# Substitutions in a nanobody designed against an acyl-CoA thioesterase

The starting design was a nanobody (VHH) of 124 residues, modelled against an acyl-CoA thioesterase, or possibly one domain of it, from a Gammaproteobacteria bacterium. It had no well-defined position on that target. None of these binders was made or assayed; all structures and binding effects are predictions.

Target sequence: MEIARIRLLEAVGLPLAELKRRGFAPVLRSTSIDYKKPLQLGDSVETELWISSLSRIAATMQIRFYRDGRELVASGFQKGLFVSLKTERPYRLSPQEYALFESYLRETADSDREAQATV

Starting nanobody: QVQLQQSGGGLVQAGGSLRLSCAASGRSPIYNVMGWFRQAPGKEREFVGGINLNDGSTTYADSVRGRFTISRDDAKATVYLQMNSLKPEDTAVYYCATGLPGFAITREENYLIWGQGTQVTVSS

Predicted starting complex, target first:
Amino acid sequence: MEIARIRLLEAVGLPLAELKRRGFAPVLRSTSIDYKKPLQLGDSVETELWISSLSRIAATMQIRFYRDGRELVASGFQKGLFVSLKTERPYRLSPQEYALFESYLRETADSDREAQATV
Amino acid sequence: QVQLQQSGGGLVQAGGSLRLSCAASGRSPIYNVMGWFRQAPGKEREFVGGINLNDGSTTYADSVRGRFTISRDDAKATVYLQMNSLKPEDTAVYYCATGLPGFAITREENYLIWGQGTQVTVSS
């Protein structure tokens, strides 16, 4: 879970050095993992991650773990609050910062849609 | 913003013990990792040990494992470094620091707020 969060931050262009420069960071509020199938030593595990909820002060990251690229063996989420490093109070993302995270936003309610196929 | 005040330290004979303290100005909702570093004269600052305050897990450098122990007193917002079986090579200025969870606890660049440092001298 920690490595996935670090990779998401890097992918949106906000590694720790940049967060320190901007004066904010995501702080973990809650985390959950559901082990659906036992993993064994030597299993090949792939991860899928996205943001399922995003506001200017909070985000929820979803993660799925697949064995052999096909079998869902675990799923989880992390809910985070953006906080100011100086004041230690909630930080509101700028519109530009919000847009960086928005590229990973995926609504879970409608993953089977082909809406963009005709429009 | 949380501030760190160090205490303890001093001169001790080899084989002796010291306890260092690192008191935070209050419990931070975000600075939930505490680390100890040391810097001997003419050397780079190195990781000694650290604690994640959310789950209580600790990590130690190999050079101090089994001799040094990190503990905490949440009521006082204080973290301690108990140093036993001290050796002359443990002589250094010791620093406490705090940072965010989710980054490597052994890397000094991941620590955002630092204490003032305290001298530990171990005589042979």

Residues are numbered sequentially along each chain, without an antibody numbering scheme. Each mutant was built from, and compared with, the best design so far.

## The CDR3 loop

The first mutant, P101A, was predicted to bind about as well as the starting design. Replacing a rigid proline with alanine in the binder's CDR3 left the placement of the nanobody just as uncertain, and the substitution was not kept.

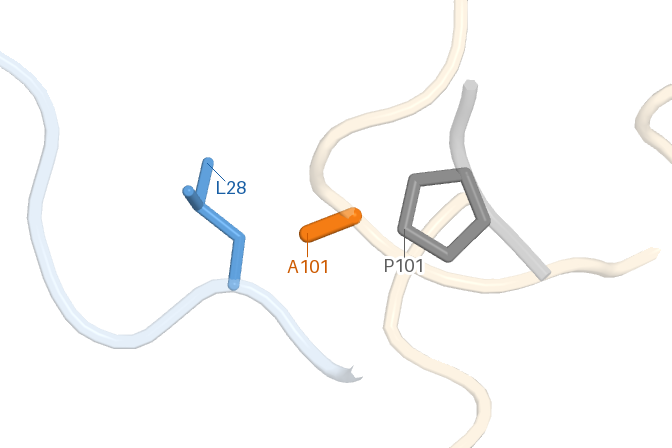
P101A near the target's Leu28, with the old side chain in gray, the new one in orange and target residues in blue. Each close-up shows one of several predicted models, with close polar atoms joined by dashes; the text goes by what most predictions agree on, which may be fewer bonds.

With A104G, the modelled interface improved. Removing a methyl group from CDR3 gave a nanobody that could be placed on the target, with the backbone of Gly104 hydrogen-bonded to Glu2 in a target helix. The change may have let the loop take a more suitable shape. This became the best design so far.

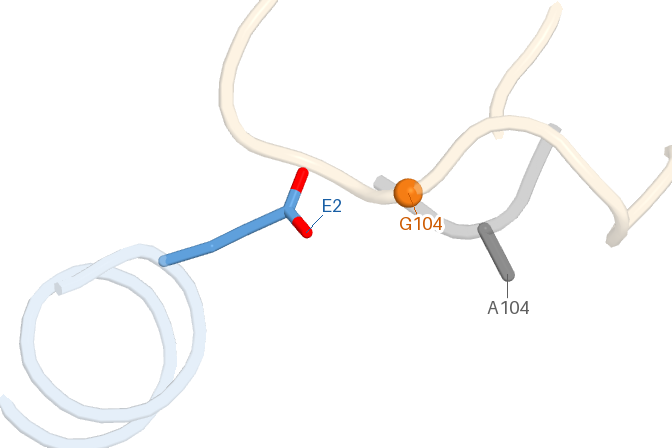
A104G beside the target's Glu2.

## CDR1 and CDR3 at the target surface

I30L was expected to be a weaker binder. Ile30, in CDR1, had rested against the target's strand residues Val27 and Val83 and its loop residue Glu88; with leucine, the model no longer settled on a placement. The two side chains are equally large and similarly hydrophobic, which suggested that branching next to the backbone mattered here. Isoleucine was retained.

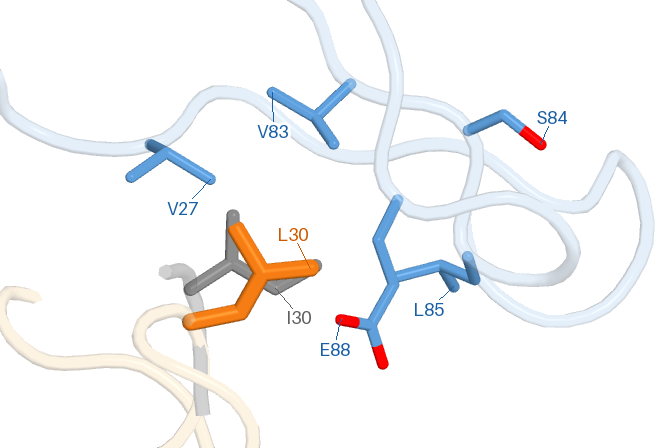
I30L among the target's Val27, Val83, Leu85 and Glu88.

N110T left predicted binding essentially unchanged. Asn110 in CDR3 had lain against the target's helical Leu16, which the shorter threonine only grazed, and the backbone of the binder's Val2 lost its hydrogen bond to the target's Glu88. Neither contact appeared essential, and the mutant was set aside.

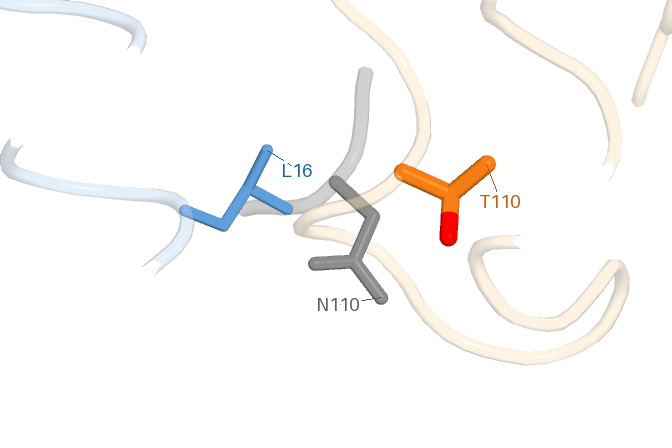
N110T next to the target's Leu16.

Tried again on the Gly104 background, P101A made no appreciable difference to the modelled interface. Pro101 had no consistent partner, and alanine only brushed the target's Arg5. The binder's Val2 and Pro29 lost contact with the target's Glu88, and its Gln1 with the target's Leu85, apparently at little cost. Proline stayed.

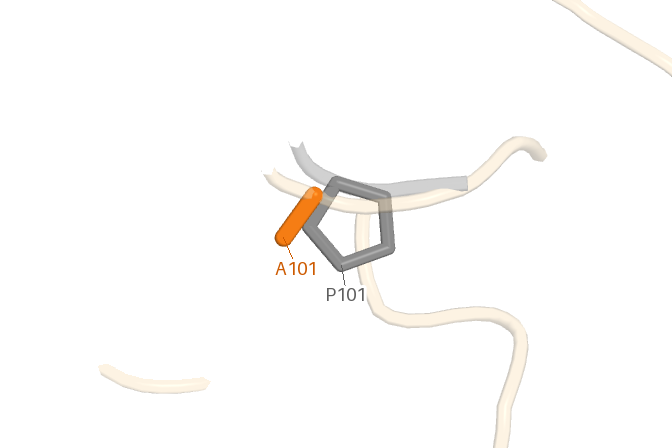
P101A, with no target residue near enough to be drawn.

S28R+L100F+N110T was predicted to bind far worse, and its position on the target became indeterminate. Ser28 in CDR1 had been hydrogen-bonded to the target's Glu88, while Leu100 in CDR3 had lightly touched the target's Ala25, Val27 and Leu85. Since N110T alone had been neutral, the bulkier arginine or phenylalanine was the likelier cause, but their effects could not be separated. None of the substitutions was kept.

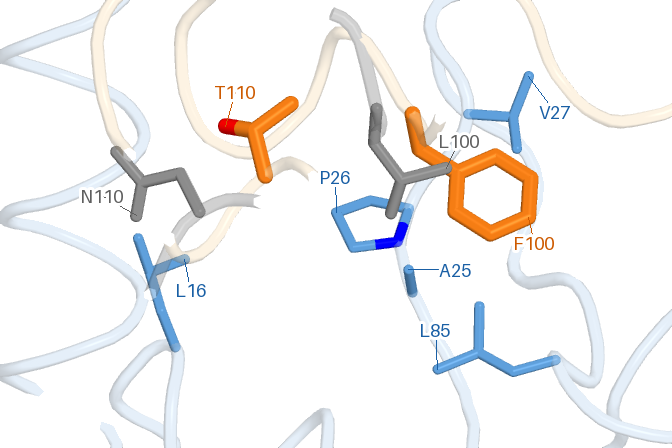
The L100F and N110T substitutions, with the target's Leu16, Ala25, Val27 and Leu85.

By the model, N32R+L100I+N110T was more likely to bind. Ile100 packed against the target's Leu85, a hydrophobic pairing that leucine had only weakly made. Position 32 in CDR1 had no stable contact before or after, and Thr110 again just reached the target's Leu16. The hydrogen bonds from the binder's Gln1 and Val2 disappeared. The closer packing was a plausible source of the gain, although no mutant isolated it. All three substitutions were carried forward.

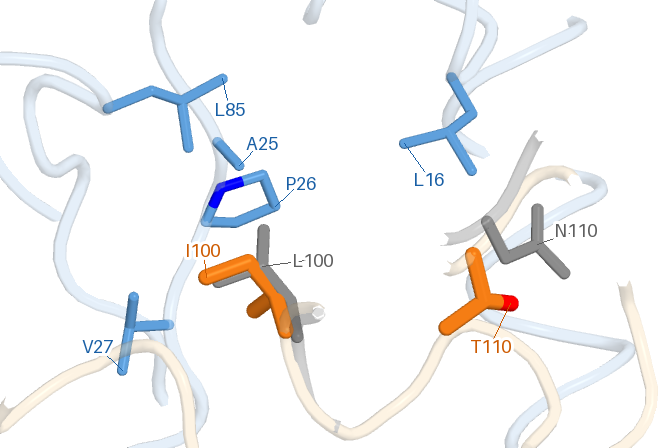
The L100I and N110T substitutions, with the target's Leu16, Val27 and Leu85.

P29R was predicted to bind more tightly. Pro29 in CDR1 had leaned on the target's Glu88, whereas Arg29 formed a hydrogen bond to it through the binder's backbone. Proline lacks an amide hydrogen, so replacing it may have supplied a missing donor. The binder's Tyr31 stopped packing against Glu88, and its Ile100 against the target's Leu85, yet this mutant became the best design so far.

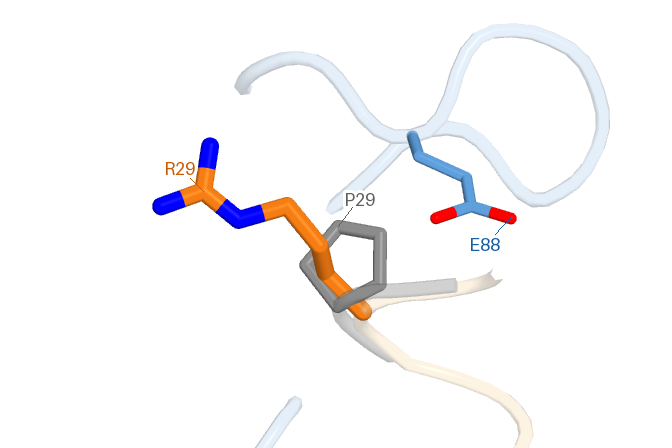
P29R beside the target's Glu88.

## CDR3 against the target's helices

The modelled interface deteriorated with G102P. Gly102 had only skimmed the target's Glu2 and Arg5, while proline packed against Arg5 and hydrogen-bonded to it through the backbone. However, the binder's Phe103 moved from the target's Arg5 and Pro26 to Leu19 and Ala25, and its Thr110 settled against the target's Leu16. The stiffer loop may have put Phe103 in a poorer position despite the added contacts, and glycine was kept.

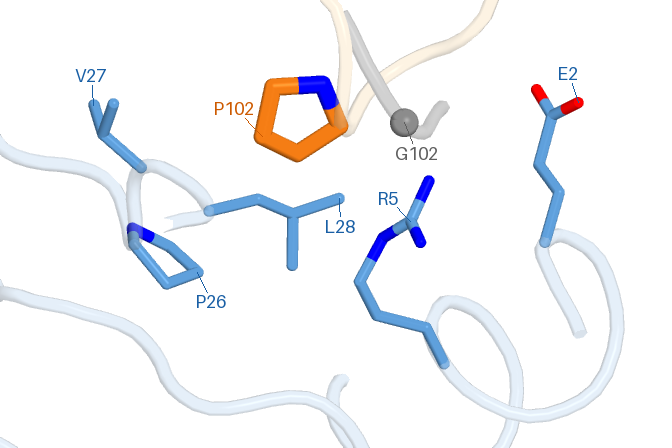
G102P near the target's Glu2, Arg5 and Pro26.

G104P was expected to be neither a stronger nor a weaker binder. Glycine by now scarcely met the target's Glu2, whereas proline packed against Glu2 and Ile6. The binder's Phe103 also reached Ile6, and the backbones of Pro101 and Gly102 bonded to the target's Arg5. The contacts did not explain the lack of gain, but tolerance of proline argued against flexibility alone as glycine's earlier advantage. Gly104 remained.

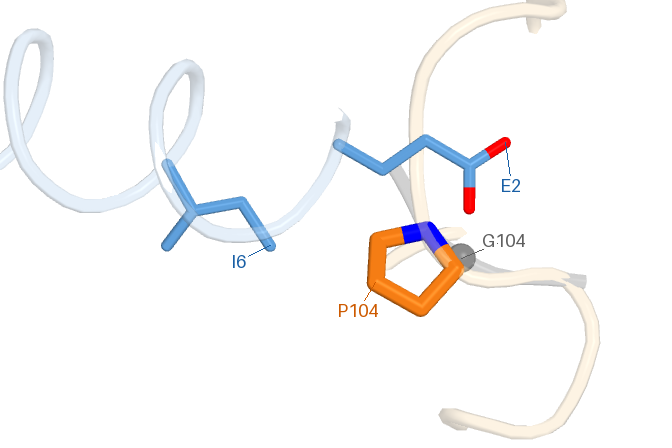
G104P beside the target's Glu2 and Ile6.

## CDR1 against the target's strand and loop

Y31F was about as likely to bind, by the model. Removing the hydroxyl from this CDR1 residue cost a hydrogen bond to the backbone of the target's Leu85, but the ring packed against that leucine instead. Hydrophobic contact seemed to compensate, though with no advantage, so tyrosine stayed.

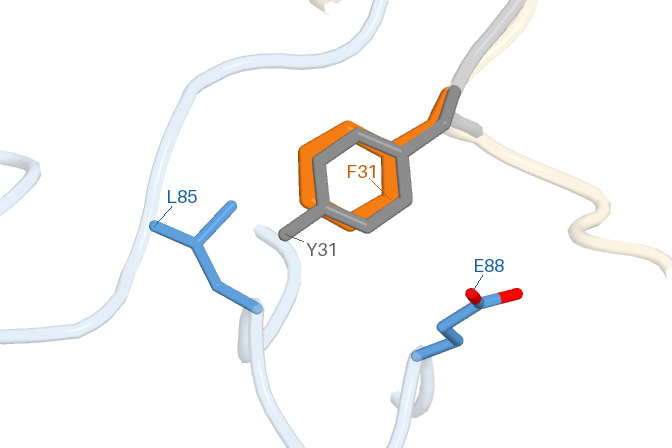
Y31F with the target's Leu85 and Glu88.

At the same position, Y31V was predicted to bind more weakly. Valine neither bonded to nor packed against the target's Leu85, and made only a glancing contact with Glu88. A new backbone hydrogen bond from the binder's Tyr111 to the target's Lys20 did not offset this. Together with Y31F, this discarded mutant suggested that the reach of an aromatic ring mattered more than the hydroxyl.

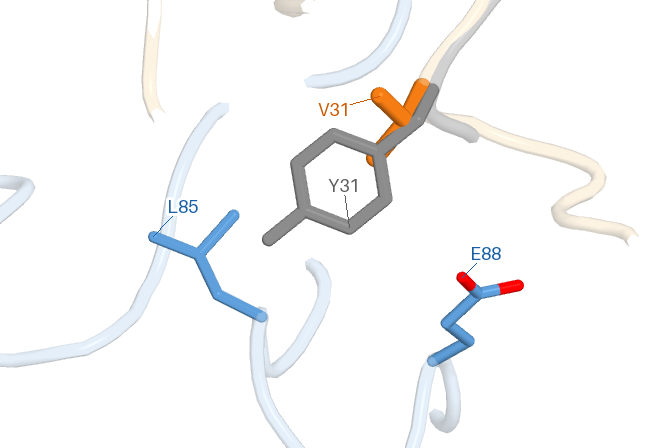
Y31V with the target's Leu85 and Glu88.

I30F was expected to be a much weaker binder and was not kept. Phenylalanine preserved contact with the target's Val27, Val83 and Glu88 but lost Leu85, and the binder's Tyr31 lost its hydrogen bond to the Leu85 backbone. The broad ring probably displaced CDR1. As with I30L, a hydrophobic side chain of the wrong shape appeared to fit poorly.

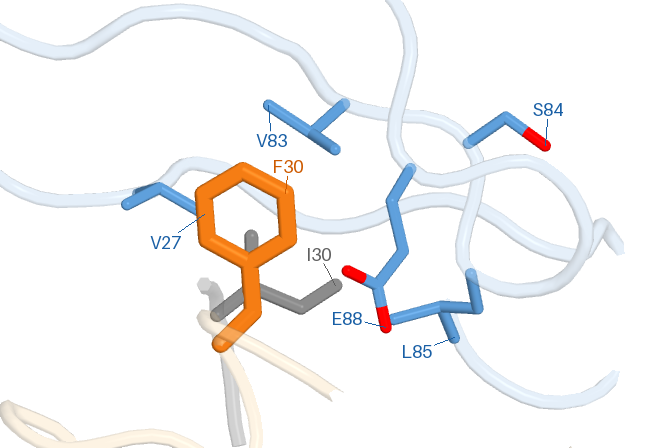
I30F among the target's Val27, Val83, Leu85 and Glu88.

Predicted binding held steady with R29Y. Tyrosine made the same backbone hydrogen bond to the target's Glu88 as arginine, supporting the inference that the earlier gain came from the backbone rather than from a positive charge. Arg29 was retained.

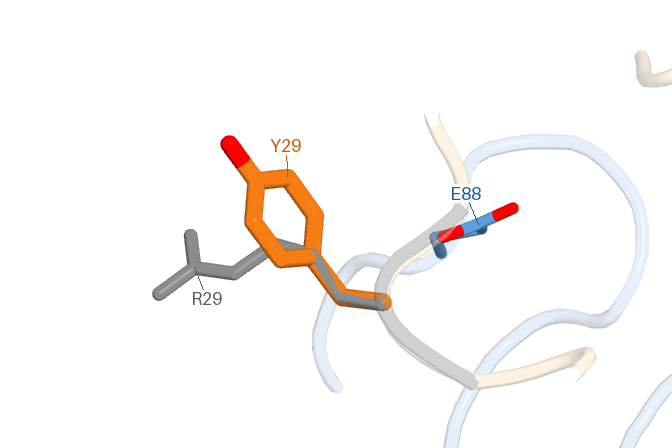
R29Y beside the target's Glu88.

## Both binder loops, from the target's helices to its loop

L112V was predicted to bind better. Leu112 in CDR3 had packed against the target's Lys20 and Leu85, with a backbone hydrogen bond to Lys20. Valine kept the packing and lost that bond, but the backbones of the binder's Glu109 and Tyr111 now bonded to Lys20, and its Ile100 regained Leu85. The shorter side chain may have let CDR3 sit closer, where backbone carbonyls could accept hydrogen bonds from the lysine. This became the best design so far.

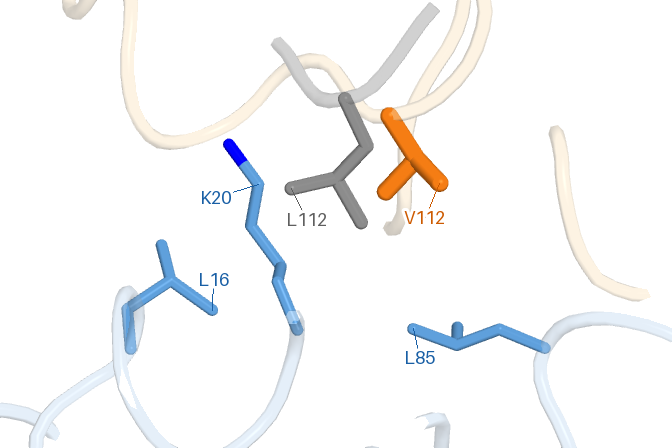
L112V near the target's Leu16, Lys20 and Leu85.

S28K+Y31N+E109Y was far less likely to bind, by the model, which could no longer place it reliably. Every replaced residue had made a hydrogen bond: Ser28 to the target's Glu88, Tyr31 to the Leu85 backbone, and Glu109, through its own backbone, to Lys20. Losing the ring at position 31 probably contributed, as Y31V had suggested, but the damage could not be apportioned. The mutant was dropped.

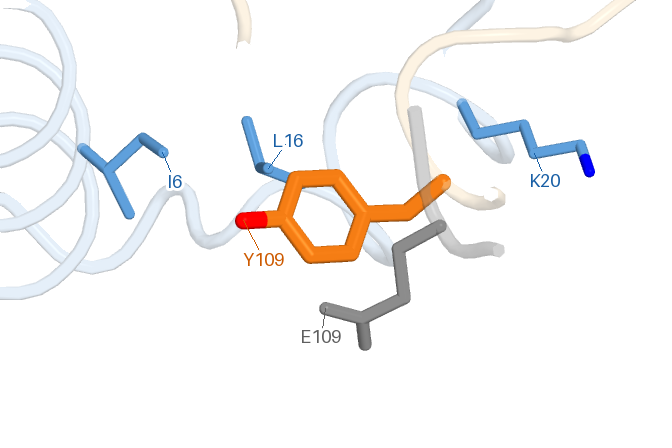
The E109Y substitution, with the target's Ile6, Leu16 and Lys20.

F103L made the modelled interface deteriorate. Phe103 in CDR3 had spanned the target's helical Leu9 and Leu16 and the strand residue Pro26, whereas leucine reached only Leu16. The binder's Gln1 also lost contact with the target's Lys86. This hydrophobic patch seemed to need the larger ring, which was kept.

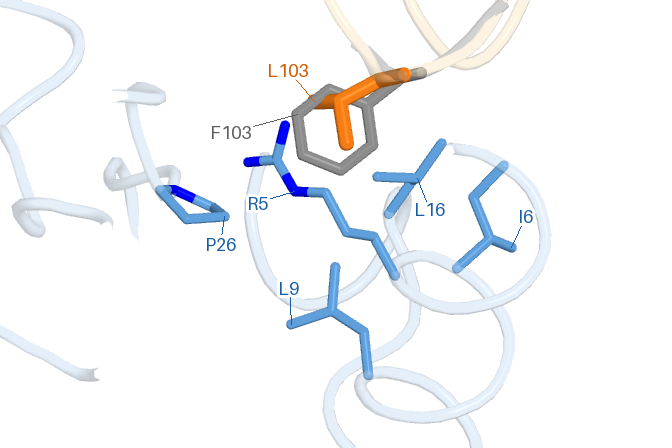
F103L among the target's Leu9, Leu16 and Pro26.

S28T+Y31F+V112L was predicted to bind much more weakly. Thr28 hardly touched the target's Glu88, losing serine's hydrogen bond, and Phe31 packed against Glu88 but not Leu85. Leu112 recovered its backbone bond to the target's Lys20, while the binder's Glu109 lost its own, Ile100 left Leu85 and Gln1 left Lys86. New contacts from the binder's Arg27 and Arg29 to Glu88 did not compensate. Reversing L112V probably explained part of the decline, but the individual effects were unresolved, and none of the substitutions was kept.

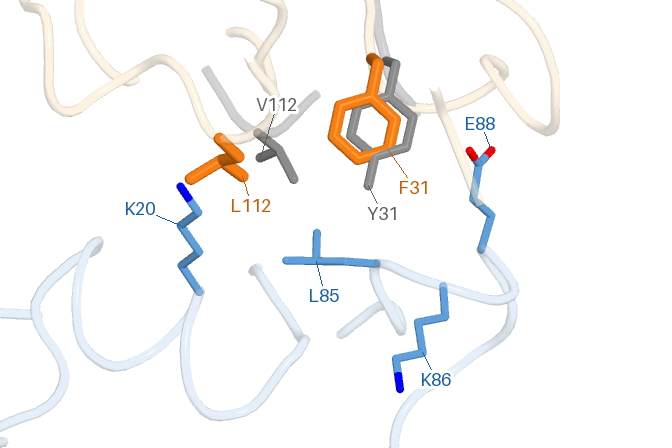
The V112L and Y31F substitutions, with the target's Lys20, Leu85, Lys86 and Glu88.

## The resulting interface

The best design overall carried P29R+N32R+L100I+A104G+N110T+L112V. It was predicted to bind far better than the starting nanobody, although confidence in its interface was only moderate.

Final nanobody: QVQLQQSGGGLVQAGGSLRLSCAASGRSRIYRVMGWFRQAPGKEREFVGGINLNDGSTTYADSVRGRFTISRDDAKATVYLQMNSLKPEDTAVYYCATGIPGFGITREETYVIWGQGTQVTVSS

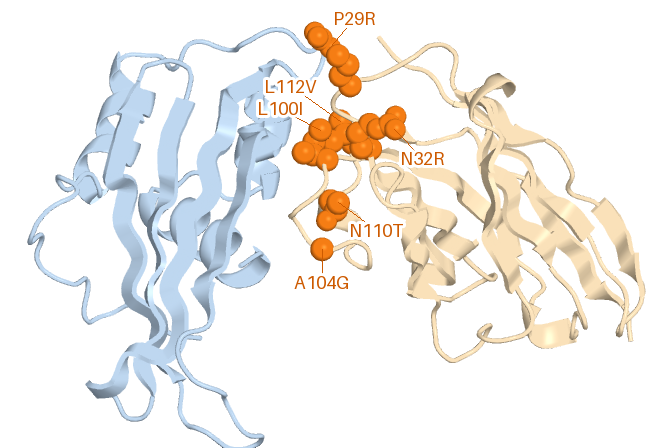
The whole final complex, with the target in pale blue, the binder in pale orange and side chains that differ from the start as orange spheres.

In CDR1, the predictions favored isoleucine at position 30 against the target's Val27, Val83, Leu85 and Glu88, and an aromatic residue at 31 beside Leu85. Position 29 appeared to need a backbone able to bond to Glu88, which arginine and tyrosine both provided. Serine at 28, also bonded to Glu88, was the safest choice, although it was only ever replaced in combination.

In CDR3, they favored phenylalanine at 103 across the target's Leu9, Leu16 and Pro26, and a compact valine at 112 against Lys20 and Leu85, with the backbone at 109 and 111 bonding to Lys20. Glycine or proline suited 104, and isoleucine at 100 offered packing against Leu85, though its benefit was never isolated. The predictions weighed against leucine or phenylalanine at 30, valine at 31, proline at 29 or 102, leucine at 103 or 112, and alanine at 104. Throughout, the modelled target appeared to reward side chains of the right shape more than additional contacts.